# Nanobody substitutions at a strand of 5-hydroxyisourate hydrolase

An isoleucine on a strand of the target, 5-hydroxyisourate hydrolase from Bacillaceae, meets the starting nanobody with both its side chain and its backbone. All structures and effects on binding described here come from computation rather than experiment.

Target sequence: MALTTQVLDLTHGKPAENVLVELYMRHEQSFQRELINANYTNTEGLLEAPLLTEKQMMKADYEILFYIGDYFRKKNLELEEPVFLDIIPIRFGINDETSHYHVPLHVSTWGYQIYQEKLS

Starting nanobody: QVQLVESGGGLVQAGDSLRLSCAASGRTVRNLLMAWFRQAPGKEREFVAAILPAVDKTYYADSVRGRFTISKDNAKNTVNLRMNSLKSEDTAIYYCAAAVNGYVREPGSEDFYDYWGQGTQVTVSS

Folding the sequences together gives this model.
Amino acid sequence: MALTTQVLDLTHGKPAENVLVELYMRHEQSFQRELINANYTNTEGLLEAPLLTEKQMMKADYEILFYIGDYFRKKNLELEEPVFLDIIPIRFGINDETSHYHVPLHVSTWGYQIYQEKLS
Amino acid sequence: QVQLVESGGGLVQAGDSLRLSCAASGRTVRNLLMAWFRQAPGKEREFVAAILPAVDKTYYADSVRGRFTISKDNAKNTVNLRMNSLKSEDTAIYYCAAAVNGYVREPGSEDFYDYWGQGTQVTVSS
Repeated sequence: MALTTQVLDLTHGKPAENVLVELYMRHEQSFQRELINANYTNTEGLLEAPLLTEKQMMKADYEILFYIGDYFRKKNLELEEPVFLDIIPIRFGINDETSHYHVPLHVSTWGYQIYQEKLS
Repeated sequence: QVQLVESGGGLVQAGDSLRLSCAASGRTVRNLLMAWFRQAPGKEREFVAAILPAVDKTYYADSVRGRFTISKDNAKNTVNLRMNSLKSEDTAIYYCAAAVNGYVREPGSEDFYDYWGQGTQVTVSS
């Protein structure tokens, strides 16, 4: 029972290391978001700890920010500014805090794909 | 595995400033939730300050807010605590702590931290 993510770099065919990932919880009443977790991806494109552990899982609306623009700039790509994809926001809900949520991001400089994977 | 070694403690007079440093090995401080705790004689260990991984967001105990500043030096792989306007009640052993989880809701909870240093003594005299 956890919320996890992974960032995979489709442009280079490998995990994306050192991507900043931020998790926010959205509050119905305030229309503001609360920062819950933040860290960089490791050499496997994973975070060393889940975005939410079993104890931290809670029904809510969430948003993950993936800072892929900074990642691709460091790869010394010849990117025009402003970059087409700088920060990818993914808003989603958790309605069953007893489930495992794995939310991988597959990304290139021109596009991305994200979806929930079910884990046994 | 992360090892933490504090330094910079000592004897100072009330009103002085002091800078503590915590050297980390095994992982970069950029990717760690880093914190300072302190324990005065006869008291329970208490939260002082924390700094999140990746972002510069900081948290302070009310007793030190405005006087203490936590910061990271990624080049030296250290976290620092600059302590200004020291008071006798700041006398304590100061501990560096680290967690691999960047969860922000419980930075003051000792149980949240995975790694601890041995501590450095700060003594503030009148």

Numbering is sequential along each chain, not by an antibody scheme. Every substitution is in the nanobody, and each mutant is built on the current lead, initially the starting design.

## CDR3 and neighbouring loops along the target strand

When it comes to valine 104 to methionine, predicted binding gets worse. In CDR3, Val104 rests against target Leu35 and Ile36 and hydrogen-bonds to Ile36, backbone to backbone. Methionine keeps the bond but loses the packing, suggesting that a compact, branched side chain fits better. CDR2 gains contacts, but binder Asn31 leaves target Tyr40 and binder Val100 loses its bond to target Asn39.

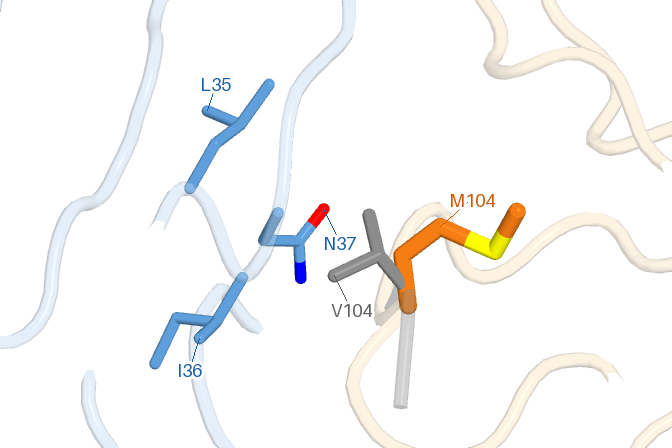
Valine 104 (gray) to methionine (orange), with target Leu35, Ile36 and Asn37 (blue). Throughout, dashed lines are the polar contacts of just the one model drawn; some don't hold up in repeat predictions, and the text doesn't count them.

In terms of binding, the mutant combining arginine 30 to glycine, glycine 102 to arginine and valine 104 to threonine is predicted to be severely impaired. In the lead, Arg30 of CDR1 contacts target Asn18 and Tyr40, while the Gly102 backbone bonds to target Asn37. A large side chain at 102 may crowd that approach, but the mutant cannot be placed reliably.

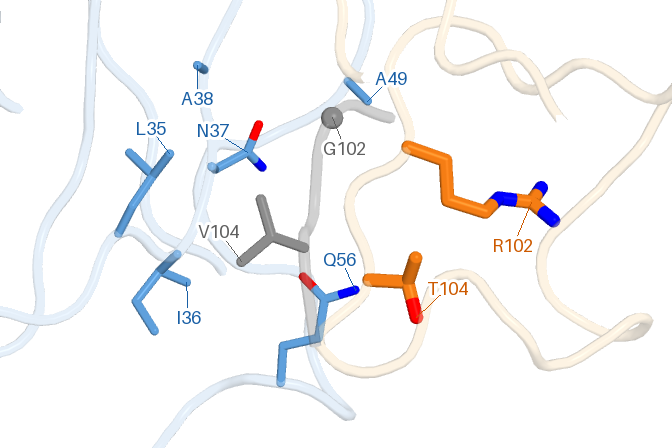
Glycine 102 to arginine and valine 104 to threonine, overlaid on the lead's pose near target Leu35, Ile36 and Asn37.

The mutant with arginine 30 to glutamate, proline 53 to leucine and tyrosine 103 to serine, set against the current lead, is a weaker predicted binder. Position 30 releases target Asn18 and Tyr40, and position 53 in CDR2 releases target Asn39. Ser103 keeps tyrosine's contact with target Gln56 but loses Ile36, plausibly for want of a ring. Backbone bonds to target Asn37 and Asn39 also disappear.

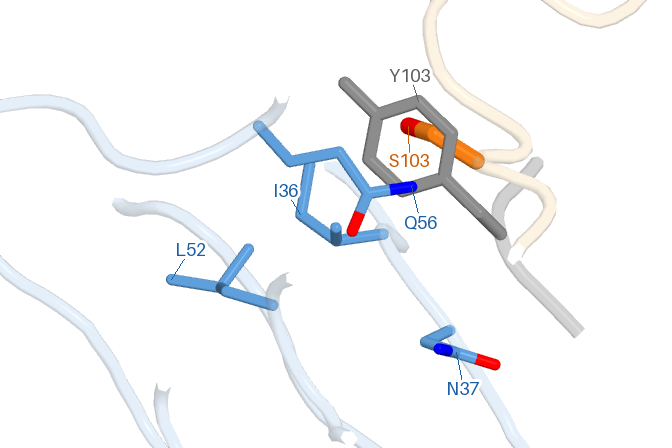
Tyrosine 103 to serine, with target Ile36, Leu52 and Gln56.

With arginine 30 to asparagine, valine 100 to isoleucine and arginine 105 to glutamine, computed binding gets much worse. The lead's Val100 backbone bonds to target Asn39, and its Arg105 forms a salt bridge with target Glu34. Neutral glutamine cannot supply that charge pairing, although without a dependable model the cause stays open.

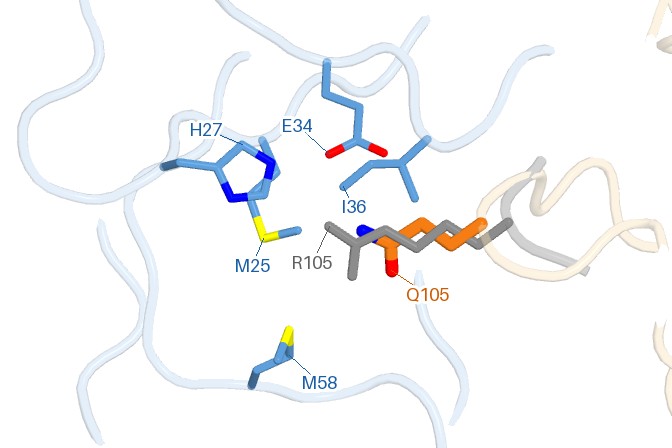
Arginine 105 to glutamine, with target Met25, Glu34 and Ile36.

For binding, the combination of asparagine 31 to leucine, glycine 102 to asparagine and valine 104 to tyrosine is modelled as greatly impaired. The lead's Asn31, in CDR1, bonds through backbone to target Asn39 and leans on Tyr40. Extra bulk at 102 and 104 could push CDR3 off the strand, but the mutant's position is uncertain.

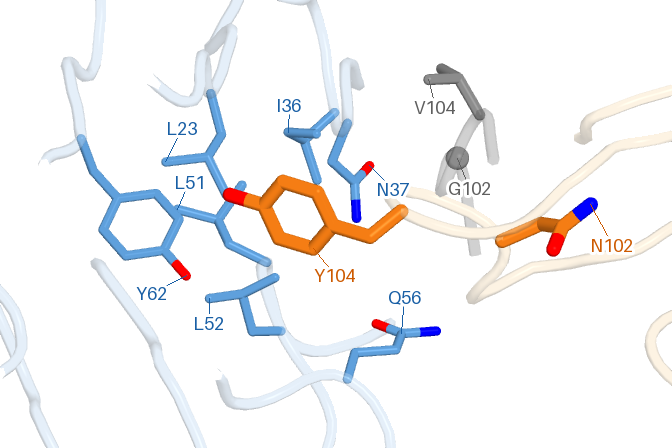
Valine 104 to tyrosine and glycine 102 to asparagine, overlaid on the lead's pose near target Ile36, Asn37 and Gln56.

The tyrosine 103 to lysine mutant, compared with the current lead, is expected to be a far weaker binder. No trustworthy complex emerges. Tyr103 lies against target Ile36 and Gln56, and a flexible, charged chain probably replaces its broad aromatic face poorly.

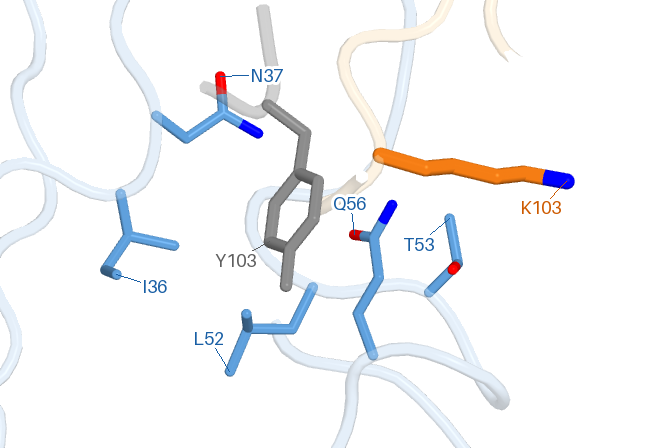
Tyrosine 103 to lysine, overlaid on the lead's pose near target Ile36, Leu52 and Gln56.

When it comes to arginine 30 to serine, alanine 54 to valine and glycine 102 to asparagine, predicted binding falls sharply. In the lead, Ala54 of CDR2 nestles against target Asn39 and Tyr40. Space may be limited there or at binder Gly102, but no settled structure is available to distinguish these from the loss of Arg30.

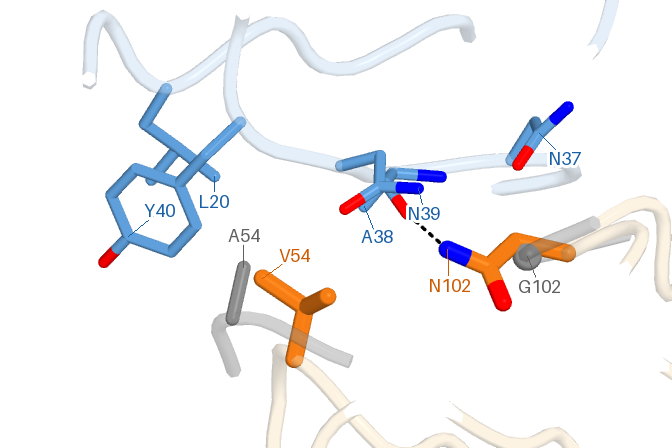
Alanine 54 to valine and glycine 102 to asparagine, with target Asn37, Asn39 and Tyr40.

## The target loop at Glu48 and Ala49

Binding-wise, the mutant carrying arginine 27 to tyrosine, arginine 30 to leucine and glycine 102 to aspartate is computed to be heavily impaired. It has no clear docking position. It removes the CDR1 salt bridge from Arg27 to target Glu48 and adds an acid in the same neighbourhood, so unfavourable charge may contribute.

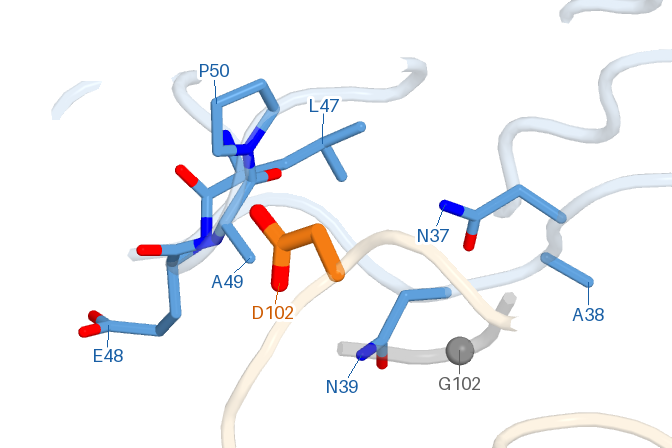
Glycine 102 to aspartate, overlaid on the lead's pose near target Asn37, Glu48 and Ala49.

The asparagine 101 to proline mutant, set against the current lead, is a much weaker predicted binder. Binder Asn101 hydrogen-bonds to target Asn37 and touches Ala49. Proline lacks both the side-chain amide and the backbone NH and may distort CDR3, though the resulting complex is unresolved.

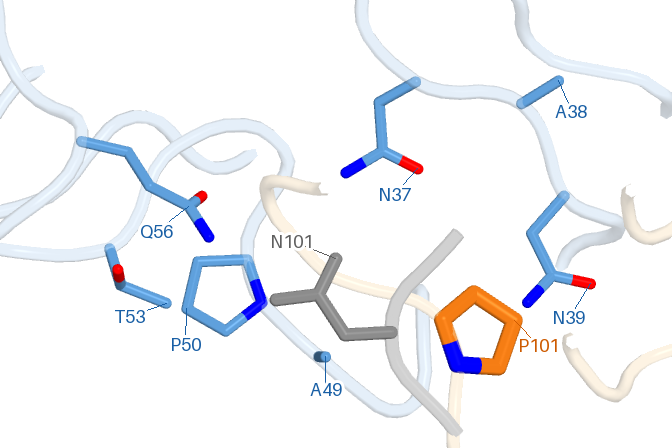
Asparagine 101 to proline, overlaid on the lead's pose near target Asn37 and Ala49.

## CDR3 at and beyond target Ile36

With glycine 108 to methionine, modelled binding gets better, and this mutant becomes the current lead. Neither residue consistently touches the target, and binder Arg105 loses its contact with target Ile36, so the contacts do not explain the gain.

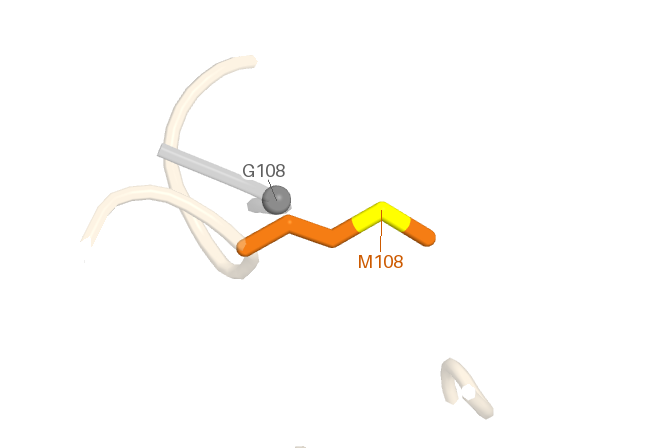
Glycine 108 to methionine, with no target residue near enough to draw.

In terms of binding, the valine 104 to lysine mutant is predicted to be strongly impaired. Its placement is unreliable, but a long, charged side chain seems ill suited to target Leu35 and Ile36, the nonpolar residues that valine covers.

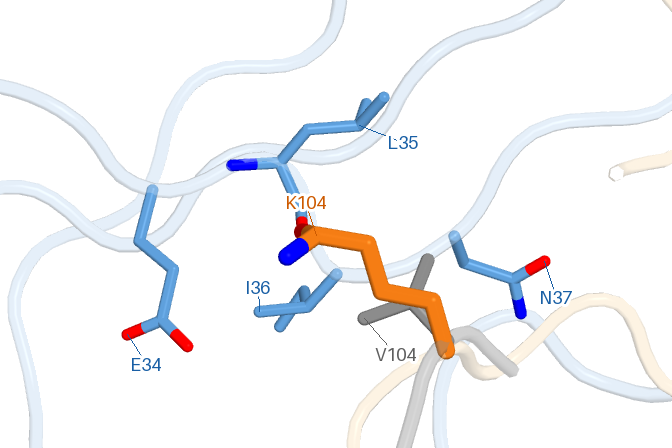
Valine 104 to lysine, with target Glu34, Leu35 and Ile36.

## The strand from target Glu34 to Thr41 and its flanks

The mutant with asparagine 31 to arginine, proline 53 to glycine and tyrosine 103 to phenylalanine is a stronger predicted binder than the current lead. Arg31 retains asparagine's contacts, and its greater reach adds hydrogen bonds to target Asn18 and the backbone of Tyr40 and Thr41. Phe103 stays against target Ile36 and Gln56, adding target Leu52 and a backbone bond to Asn37.

Gly53 gives up proline's contact with target Asn39, while binder Val55 now meets target Leu20 and Glu22, and binder Lys57 meets target Leu35, perhaps because CDR2 is freer to settle. All three substitutions are carried forward, and none can be credited alone.

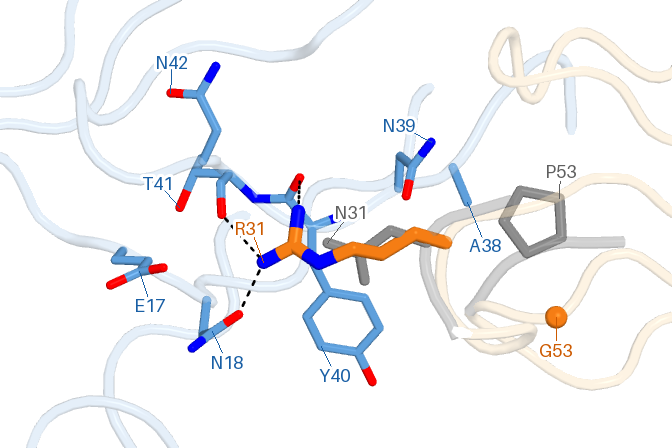
Asparagine 31 to arginine and proline 53 to glycine, with target Asn18, Asn39, Tyr40 and Thr41.

When it comes to arginine 105 to valine, computed binding gets far worse. In this lead, Arg105 lies along target Met25 and Ile36 and pairs with Glu34. Valine keeps only the Ile36 contact, and binder Phe103 loses its bond to target Asn37. Both length and positive charge appear to matter.

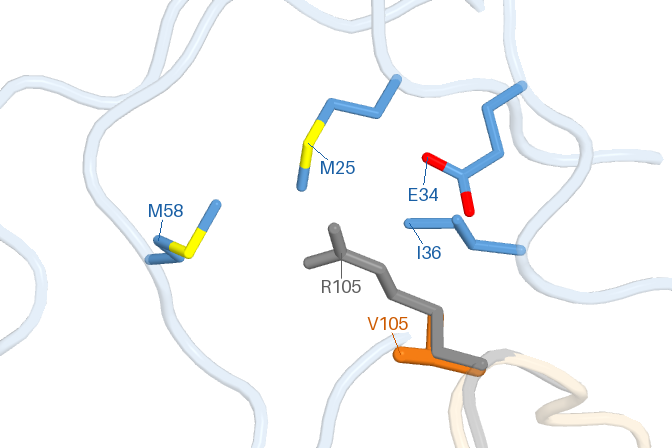
Arginine 105 to valine, with target Met25, Glu34 and Ile36.

Binding-wise, the phenylalanine 112 to histidine mutant is modelled as improved, and it becomes the current lead. Either ring at this CDR3 position only grazes target Gln56, leaving the improvement unexplained by contacts.

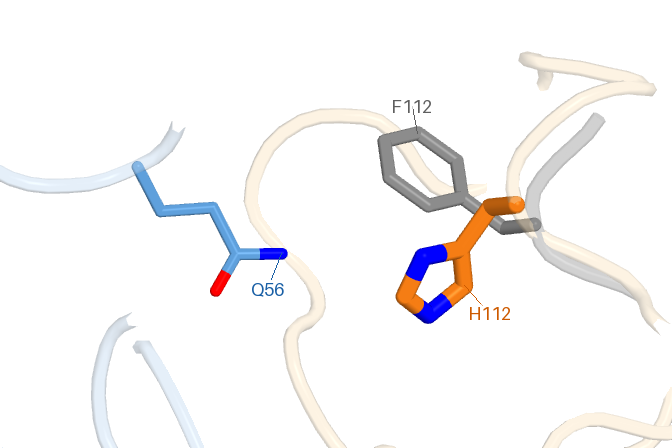
Phenylalanine 112 to histidine, with target Gln56.

The mutant combining alanine 54 to tryptophan, asparagine 101 to leucine and arginine 105 to asparagine, set against the current lead, is expected to bind far more weakly. It yields no credible arrangement on the target. Tryptophan may crowd target Ala38, Asn39 and Tyr40, where alanine fits, while the other substitutions remove the amide near target Asn37 and the charge opposite Glu34.

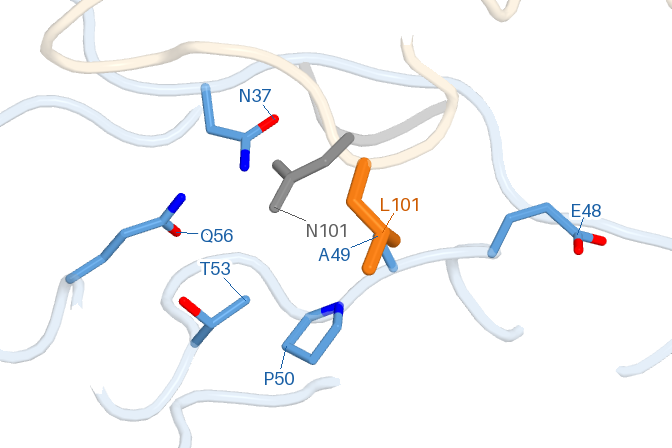
Asparagine 101 to leucine, overlaid on the lead's pose near target Asn37 and Ala49.

## The whole interface

The best design carries asparagine 31 to arginine, proline 53 to glycine, tyrosine 103 to phenylalanine, glycine 108 to methionine and phenylalanine 112 to histidine. Its interface is confidently modelled, and its predicted binding is far better than that of the start.

Final nanobody: QVQLVESGGGLVQAGDSLRLSCAASGRTVRRLLMAWFRQAPGKEREFVAAILGAVDKTYYADSVRGRFTISKDNAKNTVNLRMNSLKSEDTAIYYCAAAVNGFVREPMSEDHYDYWGQGTQVTVSS

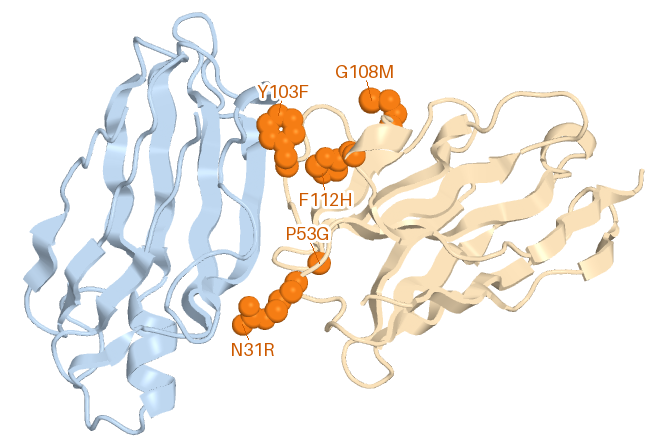
The final complex, with the target pale blue, the nanobody pale orange and substituted side chains as orange spheres.

The predictions favor a CDR3 that follows the target strand from Glu34 to Asn39. This means an aromatic ring at binder position 103 and a compact valine at 104, both against target Ile36, an arginine at 105 for target Glu34, and an asparagine at 101 for target Asn37. Lysine at 103 or 104, methionine at 104, proline at 101 and valine at 105 each weaken predicted binding on their own.

Less certainly, since these positions change only in combination, the models favor keeping binder Ala54 and Gly102 small, retaining Arg27 opposite target Glu48, and placing arginines at 30 and 31 beside target Tyr40. Binder Met108 and His112 are also favored, although they contribute little or no direct contact.